Client: The target is a metalloregulator ArsR/SmtB family transcription factor from Actinomycetota.

Target sequence: MANVGPYAIGGVTEQTQRIFAALSDPTRRAIFNHLTESGSATPTELADLYPISRQAVSKHLSLLGDAGLVTRTAQGRESIYTANPSGLDQVAVWMDQVDTAWTNRLQKLKRTVENT

Starting antibody Fv: VH: EVQLVESGGGLVQPGGSLRLSCAASGFTLNFRRAHWVRQAPGKGLEWVASIISSYNKMYYADSVKGRFTISADTSKNTAYLQMNSLRAEDTAVYYCARDGYDEGIDAMAYWGQGTLVTVSS VL: DIQMTQSPSSLSASVGDRVTITCRASQSIDEFLAWYQQKPGKAPKLLIYSASILPSGVPSRFSGSRSGTDFTLTISSLQPEDFATYYCQQDDNRPFTFGQGTKVEIK

The two are predicted to dock like this:
């Protein structure tokens, strides 16, 4: 849980920035979405699904792992990857902060209009 | 126990068509990942096509793209290779192959004995 | 496309010899390489996958190794049933390409 006042000018934590960077690539985002939908996959299964090399899949999974978005579990010779259920928690916190700020600005505007 | 049997080969004129079949027995699975590999007489092995049934993805070598179509019927546990616009250079023994994902093997662990396709005037 | 250069193209050996076959990839393929054995008139048989792993039922005299883009198949003590043609194949990226083969013959 990110309850520290990590607001910087620009409004994101370092962890939140890593998540945005990891999901900026369309192929890497598609892999992440697939894992959330299907539950799990191996690198070989993902290479079957997408027209990229098995090496490229491994690099994408490593970058998602570095951002805390996937977890790896060994199963025999090959790894199984799953979407980390708490991996987007810091983005969710940031989104809530933005939504609250927007709600407060709308309330201030409403009060100004009503008190004239 | 596990067995792949190809059929449908034969002699055909250039420009003709053939449909190869690969029937699987000894396991209760669709062709999750199946391949066609060919071998011209006295030559080496050449990958032709792959199908990944669970994702409905089909991949082809450039030499056959647009002329060959790989498919599978999971209810019949059979893969197919439809070969159109055949050329003399398509003459080969055609093998079907399947990976050993039941055993965690991501290589072509199971092979049929092949079916000969001869394209000649 | 990834080219697989296999050497030698043929060799002669006696039963009991140690035999080494080399396969070089034109680019990095990590460990995504398989070795196949093919006897005349027969389908290929998988010997090694992931560069060095033996499937169940393959004799332990077969081994595979990797150094960068160079891959080696070794038969530690050649047996009469090992006279065959051997192929490497990369399965990192499509098209999945094979080496040209190495024929191992009786000396």
């Amino acid at each position: 849980m990110a309850n520290v006042g990590p607001y910087a000018i620009g409004g994101v934590t370092e962890q939140t920035q890593r998540i945005f960077a990891a999901l900026s690539d369309p192929t890497r985002r598609a892999i992440f979405n697939h894992l959330t939908e299907s539950g799990s996959a191996t690198p070989t299964e993902l290479a079957d699904l997408y027209p990229i090399s098995r090496q490229a899949v491994s690099k994408h999974l490593s970058l998602l792992g570095d951002a805390g978005l996937v977890t790896r579990t060994a199963q025999g010779r090959e790894s199984i990857y799953t979407a980390n259920p708490s991996g987007l928690d810091q983005v969710a916190v940031w989104m809530d902060q933005v939504d609250t700020a927007w709600t407060n600005r709308l309330q201030k505007l409403k009060r100004t209009v009503e008190n004239t | 126990e596990v067995q792949l049997v190809e059929s449908g080969g034969g002699l055909v004129q250039p420009g003709g068509s053939l449909r190869l079949s690969c029937a699987a027995s000894g396991f209760t699975l669709n062709f999750r990942r199946a391949h066609w590999v060919r071998q011209a007489p006295g030559k080496g092995l050449e990958w032709v096509a792959s199908i990944i049934s669970s994702y409905n993805k089909m991949y082809y070598a450039d030499s056959v793209k647009g002329r060959f179509t790989i498919s599978a019927d999971t209810s019949k546990n059979t893969a197919y290779l439809q070969m159109n616009s055949l050329r003399a250079e398509d003459t080969a023994v055609y093998y079907c192959a399947r990976d050993g994902y039941d055993e965690g093997i991501d290589a072509m662990a199971y092979w049929g004995q092949g079916t000969l396709v001869t394209v000649s005037s | 496309d990834i080219q697989m250069t296999q050497s030698p193209s043929s060799l002669s050996a006696s039963v009991g010899d140690r035999v080494t076959i080399t396969c070089r990839a034109s680019q990095s393929i990590d460990e995504f390489l398989a070795w196949y054995q093919q006897k005349p008139g027969k389908a290929p048989k998988l010997l090694i996958y992931s560069a060095s792993i033996l499937p169940s039922g393959v004799p332990s005299r077969f081994s595979g190794s990797r150094s960068g883009t160079d891959f080696t198949l070794t038969i530690s003590s050649l047996q009469p049933e090992d006279f065959a043609t051997y192929y490497c194949q990369q399965d990192d990226n499509r098209p999945f390409t094979f080496g040209q083969g190495t024929k191992v013959e009786i000396k």

Consultant: Every structure and binding change here is a computed prediction, not a measurement.

Client: The first step pairs VH Y55G with VL I29F, numbering sequentially along each chain. VH Tyr55 rests against target Glu45, Asp48 and Leu49, while VL Ile29 grazes target Gln55. What happens?

Consultant: Predicted binding is reduced, and the variant has no reliable placement on the target. Glycine probably gives up the ring's packing, although the bulkier phenylalanine could also contribute. The starting design remains the parent sequence.

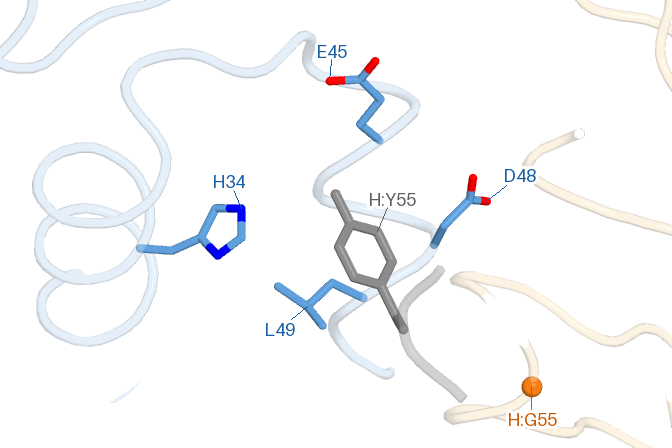
VH Y55G is overlaid on the parent pose near target His34, Glu45, Asp48 and Leu49, with the old residue gray, the new orange and the target blue. The close-ups each come from a single predicted structure, whose polar contacts are dashed; the text counts only contacts that most of the models share.

Client: What about VL D92Y alone? The aspartate hydrogen-bonds to the backbone of target Arg54 and Gln55, and to that glutamine's side chain.

Consultant: It is predicted to impair binding, leaving the pose uncertain. A short carboxylate suits backbone NH groups, and a large ring likely cannot reproduce that geometry.

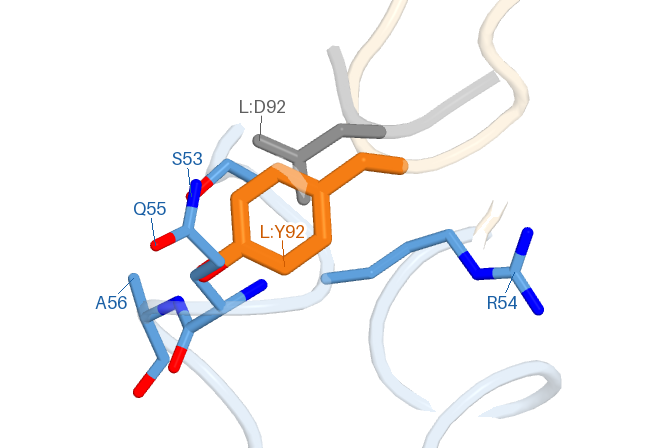
VL D92Y is overlaid on the parent pose beside target Arg54 and Gln55.

Client: Next come VH R32N and K57G with VL S28Y and D92W. VH Arg32 forms a salt bridge with target Glu45, VH Lys57 lies against target Leu49, and both VL residues hydrogen-bond to target Gln55.

Consultant: Predicted binding is reduced, with no trustworthy new contacts. Losing a charge pair and crowding target Gln55 are both plausible causes.

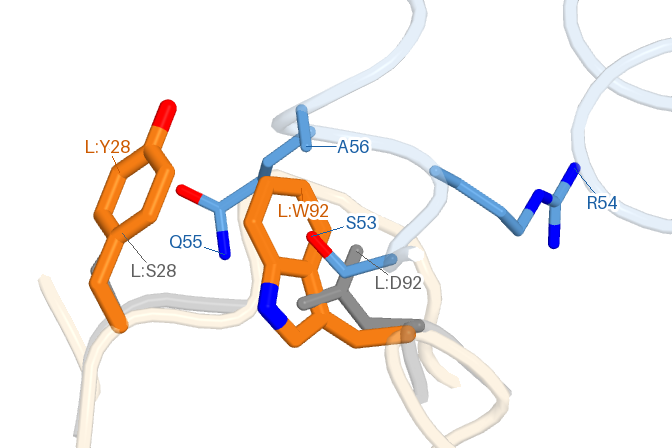
VL D92W and S28Y are overlaid on the parent pose near target Arg54 and Gln55.

Client: And VH K57M with VL F32E, I53Y and D92L? VH Lys57 contacts target Leu49, VL Phe32 and Asp92 hold target Arg54 and Gln55, and VL Ile53 brushes target Arg77.

Consultant: This set is predicted to impair binding, and no dependable pose emerges. Leucine lacks aspartate's side-chain hydrogen bonds and glutamate lacks phenylalanine's flat face, so either might be responsible.

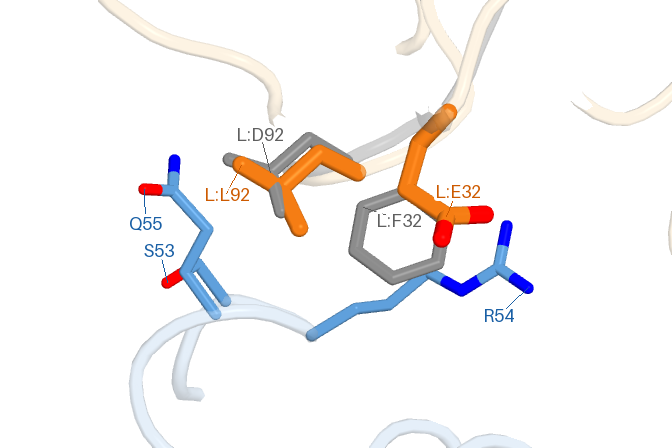
VL D92L and F32E are overlaid on the parent pose by target Ser53, Arg54 and Gln55.

Client: Another step combines VH I52N and Y59I with VL Y49L and R94Y. Target Asp48 touches VH Ile52, hydrogen-bonds through its backbone to VH Tyr59, and pairs with VL Arg94. Framework VL Tyr49 just reaches target Arg77.

Consultant: Predicted binding is reduced, and the placement is unclear. Three partners of target Asp48 change together, which probably undermines that patch.

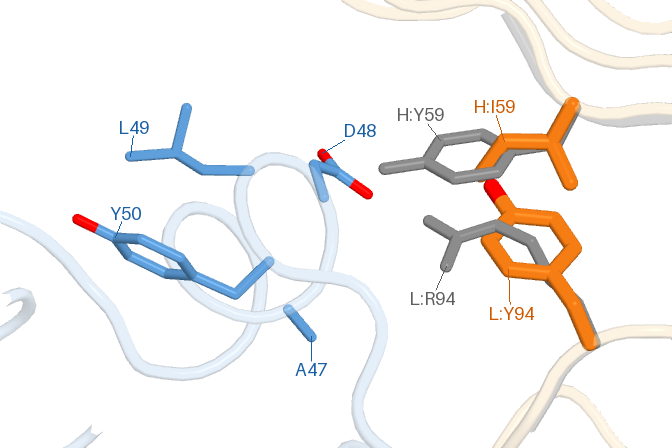
VL R94Y and VH Y59I are overlaid on the parent pose around target Asp48 and Leu49.

Client: What of VH I52S with VL Y49F? Again, the isoleucine meets target Asp48 and the tyrosine skims target Arg77.

Consultant: Predicted binding is improved, making this the parent sequence. VH Ser52 still touches target Asp48, and VL Phe49 settles against target Arg77. VH Arg33 gains packing with target Thr44, while VH Tyr59 gains it with target Asp48 and VH Tyr55 loses it there. The smaller serine may let its neighbors resettle, but neither substitution is tested alone.

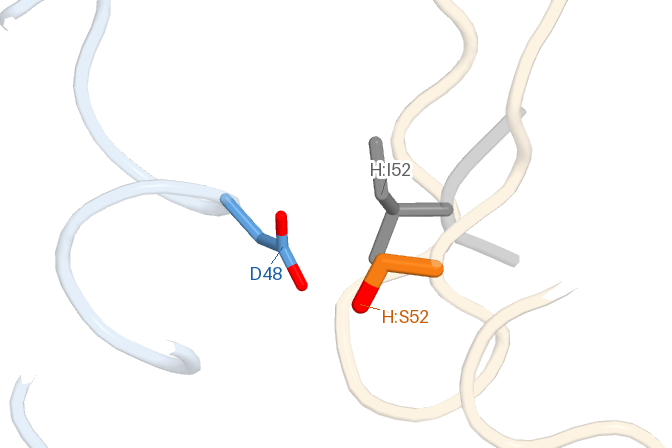
VH I52S is shown beside target Asp48.

Client: Now take VH R33P, Y55R, Y59G and G104L. VH Arg33 and Tyr59 grip target Asp48, VH Tyr55 contacts target His34, Glu45 and Leu49, and VH Gly104 grazes target Arg77 and Glu78.

Consultant: Predicted binding is sharply reduced, without a credible pose. A salt bridge and two aromatic side chains disappear, and proline may also distort CDR-H1.

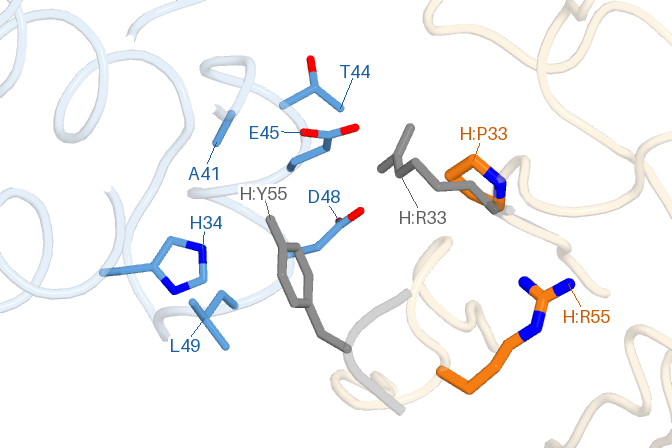
VH Y55R and R33P are overlaid on the parent pose near target His34, Glu45 and Asp48.

Client: How about VH S52Y and Y59K with VL F32L and D91I? Both VH residues touch target Asp48. Target Arg54 lies against VL Phe32 and forms a salt bridge with VL Asp91.

Consultant: Together they are predicted to impair binding severely. The pose is unresolved, but removing both a ring and a countercharge from target Arg54 is likely costly, and tyrosine may crowd VH position 52.

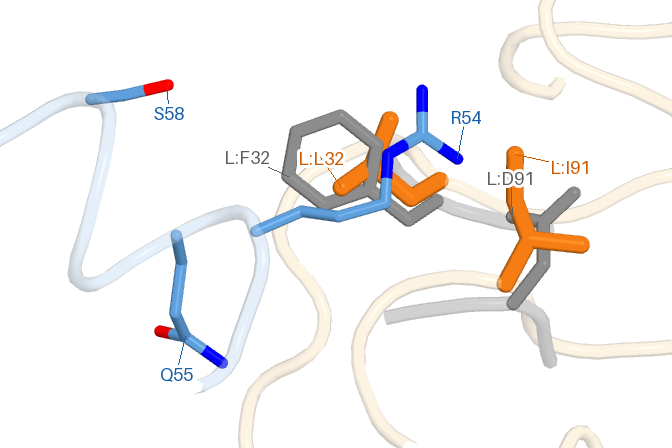
VL F32L and D91I are overlaid on the parent pose beside target Arg54, Gln55 and Ser58.

Client: What does VL R94E do alone? In this parent sequence, the arginine hydrogen-bonds to the backbone of target Ala47.

Consultant: Predicted binding is greatly reduced, with no reliable placement. Glutamate cannot donate that hydrogen bond and may be repelled by target Asp48.

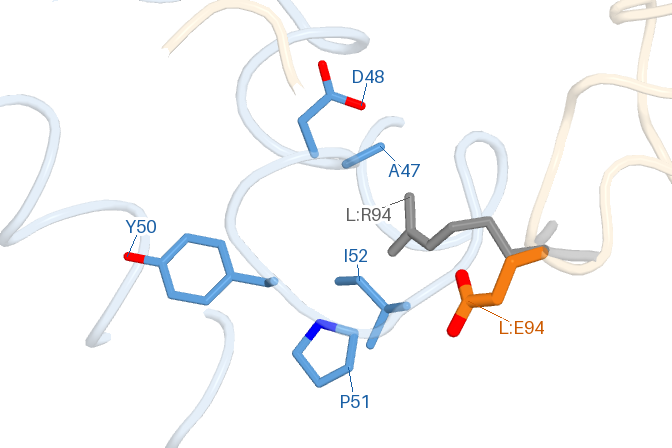
VL R94E is overlaid on the parent pose near target Ala47 and Asp48.

Client: And VL R94N, giving that same partner of target Ala47 a neutral side chain?

Consultant: It too is predicted to impair binding greatly, and the pose is again uncertain. Repulsion therefore cannot be the whole explanation. The site probably needs arginine's reach, its positive charge, or both.

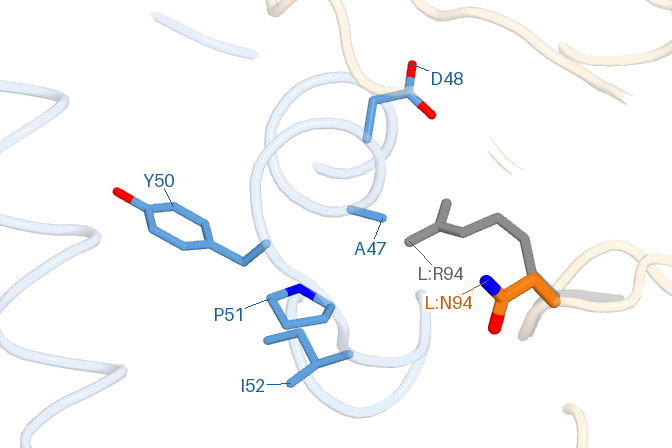
VL R94N is overlaid on the parent pose near target Ala47, Asp48 and Tyr50.

Client: Next is VH Y55K with VL S28T, F32L and L54I. VH Tyr55 hydrogen-bonds to target His34, VL Ser28 and Phe32 contact target Gln55, and VL Leu54 brushes target Arg77.

Consultant: Predicted binding is much reduced, and new contacts cannot be assigned. The two lost rings are my main suspects, though their effects are not separated.

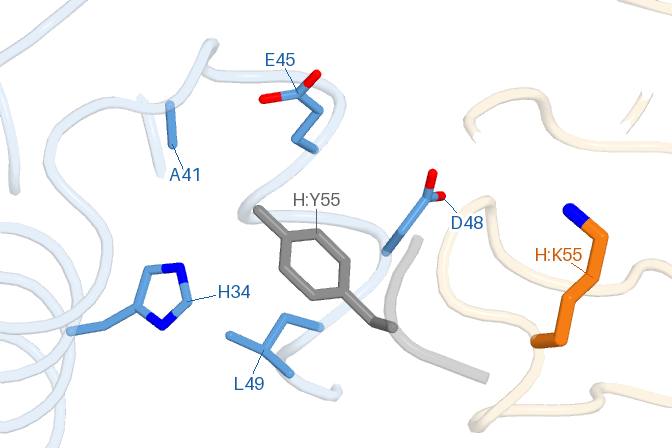
VH Y55K is overlaid on the parent pose among target His34, Glu45 and Leu49.

Client: What about VH S54K? This CDR-H2 serine has no consistent target contact.

Consultant: It is predicted to improve binding and joins the parent sequence. VH Lys54 forms a salt bridge with target Glu45, lies against it, and hydrogen-bonds to the backbone of target Ser40. VH Arg32 also gains a salt bridge with target Glu78. Lysine apparently carries a positive charge to an acidic patch beyond serine's reach.

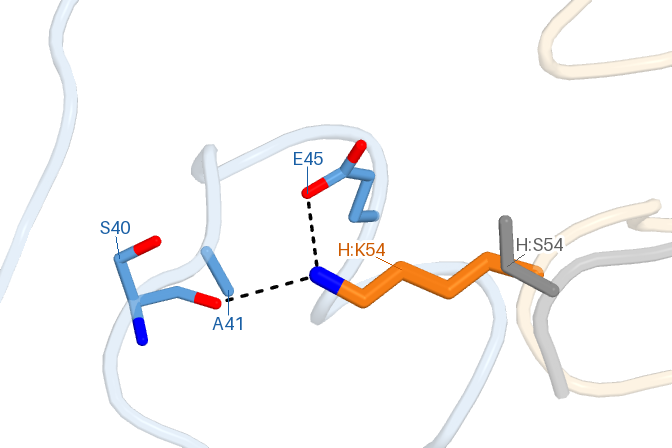
VH S54K is shown with target Ser40, Ala41 and Glu45.

Client: Then VH R32G with VH Y101R? The old arginine pairs with target Glu45 and Glu78, while the tyrosine only skims the latter.

Consultant: Predicted binding is reduced. VH Arg101 forms a salt bridge with target Glu78, but VH Gly32 makes no lasting contact. Pairing with one glutamate seemingly does not replace spanning both.

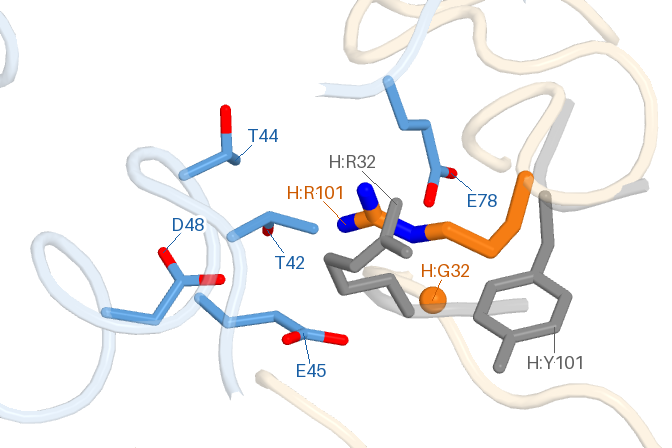
VH R32G and Y101R are shown near target Glu45 and Glu78.

Client: Consider VH L29S and Y59R with VL I53L and N93I. VH Leu29 has no regular target contact, VH Tyr59 holds target Asp48, VL Ile53 grazes target Arg77, and VL Asn93 touches target Ser53.

Consultant: Predicted binding is improved, and all four enter the parent sequence. VH Arg59 hydrogen-bonds to the backbone of target Asp48 and Leu49, and VL Ile93 nestles against target Ile52 and Ser53. VH Ser29 and VL Leu53 make no stable contact. VL Arg94 loses its bond to target Ala47 but pairs with target Asp48. The added backbone bond and hydrophobic packing could each explain the gain.

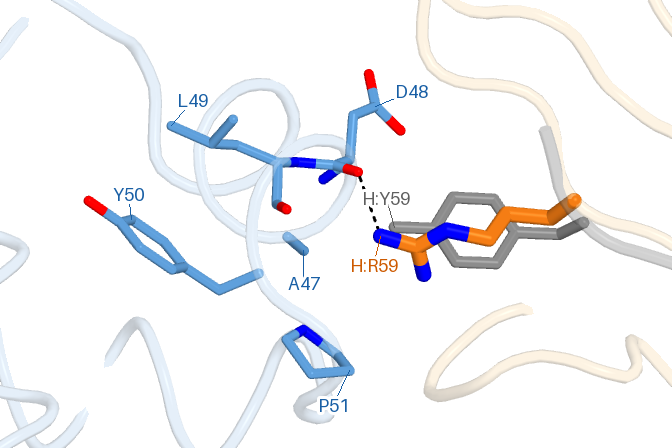
VH Y59R is shown beside target Asp48 and Leu49.

Client: What follows from VH Y55K with VL I29A, D92Y and R94V? VH Tyr55 covers target His34, Glu45 and Leu49. VL Ile29 brushes target Gln55, VL Asp92 hydrogen-bonds to it, and VL Arg94 pairs with target Asp48.

Consultant: They are predicted to impair binding heavily, leaving no convincing pose. That fits the earlier single substitutions at VL positions 92 and 94, though the others may add to the loss.

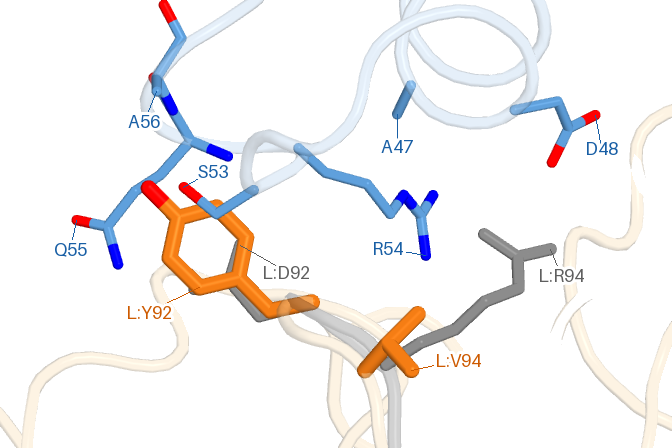
VL D92Y and R94V are overlaid on the parent pose near target Asp48, Arg54 and Gln55.

Client: And VH R32K and D106E with VL L54R and I93L? VH Arg32 bridges target Glu45 and Glu78, and VH Asp106 bonds with target Thr44 and Arg54. VL Leu54 skims target Arg77, and VL Ile93 touches target Ile52 and Ser53.

Consultant: Predicted binding is essentially unchanged, so the parent sequence stays. VH Lys32 keeps only target Glu78, VL Leu93 keeps only target Ser53, and VL Arg54 has no steady partner. VH Glu106 preserves both contacts but approaches the like-charged target Glu78, while VL Arg94 regains target Ala47. The mostly conservative substitutions probably retain enough of the same chemistry.

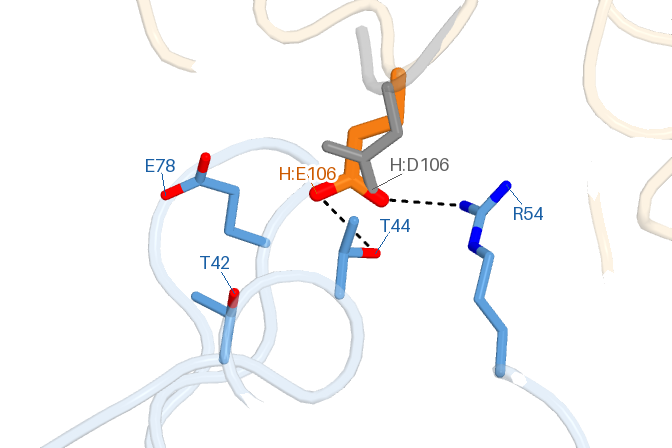
VH D106E is shown with target Thr44, Arg54 and Glu78.

Client: Which design comes out best overall?

Consultant: The one carrying VH L29S, I52S, S54K and Y59R with VL Y49F, I53L and N93I. Its predicted binding is greatly improved over the start, and its interface is modelled with confidence.

Final sequence: VH: EVQLVESGGGLVQPGGSLRLSCAASGFTSNFRRAHWVRQAPGKGLEWVASISSKYNKMRYADSVKGRFTISADTSKNTAYLQMNSLRAEDTAVYYCARDGYDEGIDAMAYWGQGTLVTVSS VL: DIQMTQSPSSLSASVGDRVTITCRASQSIDEFLAWYQQKPGKAPKLLIFSASLLPSGVPSRFSGSRSGTDFTLTISSLQPEDFATYYCQQDDIRPFTFGQGTKVEIK

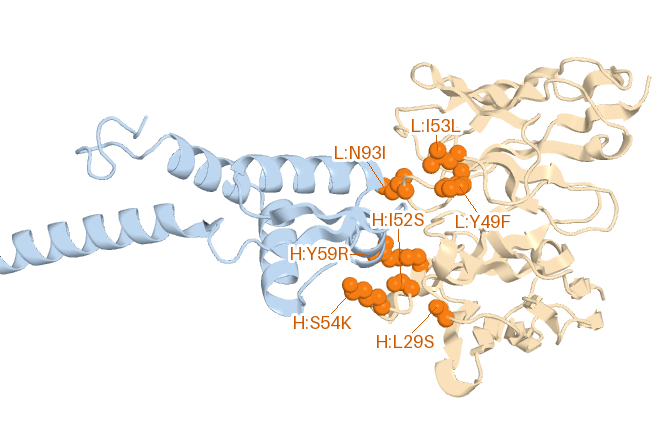
The whole final complex shows the target in pale blue, the binder in pale orange and the substituted side chains as orange spheres.

Client: So what does this target want from a binder?

Consultant: The predictions favor long, positive side chains around the target's acidic Glu45, Asp48 and Glu78 and nearby backbone carbonyls. VH Arg32, Arg33, Lys54 and Arg59 and VL Arg94 supply them, with the clearest evidence for VH Lys54 and VL Arg94. Target Arg54 and Gln55 instead suit acidic partners: VL Asp91 and VH Asp106 for salt bridges, and VL Asp92 for hydrogen bonds.

The favored design also keeps rings at VH Tyr55 and VL Phe32, adds packing through VL Phe49 and Ile93, and has a small VH Ser52, although those preferences rest on combined substitutions. The predictions argue against bulk at VL position 92, a short or acidic residue at VL position 94, and stripping side chains that make contacts down to glycine.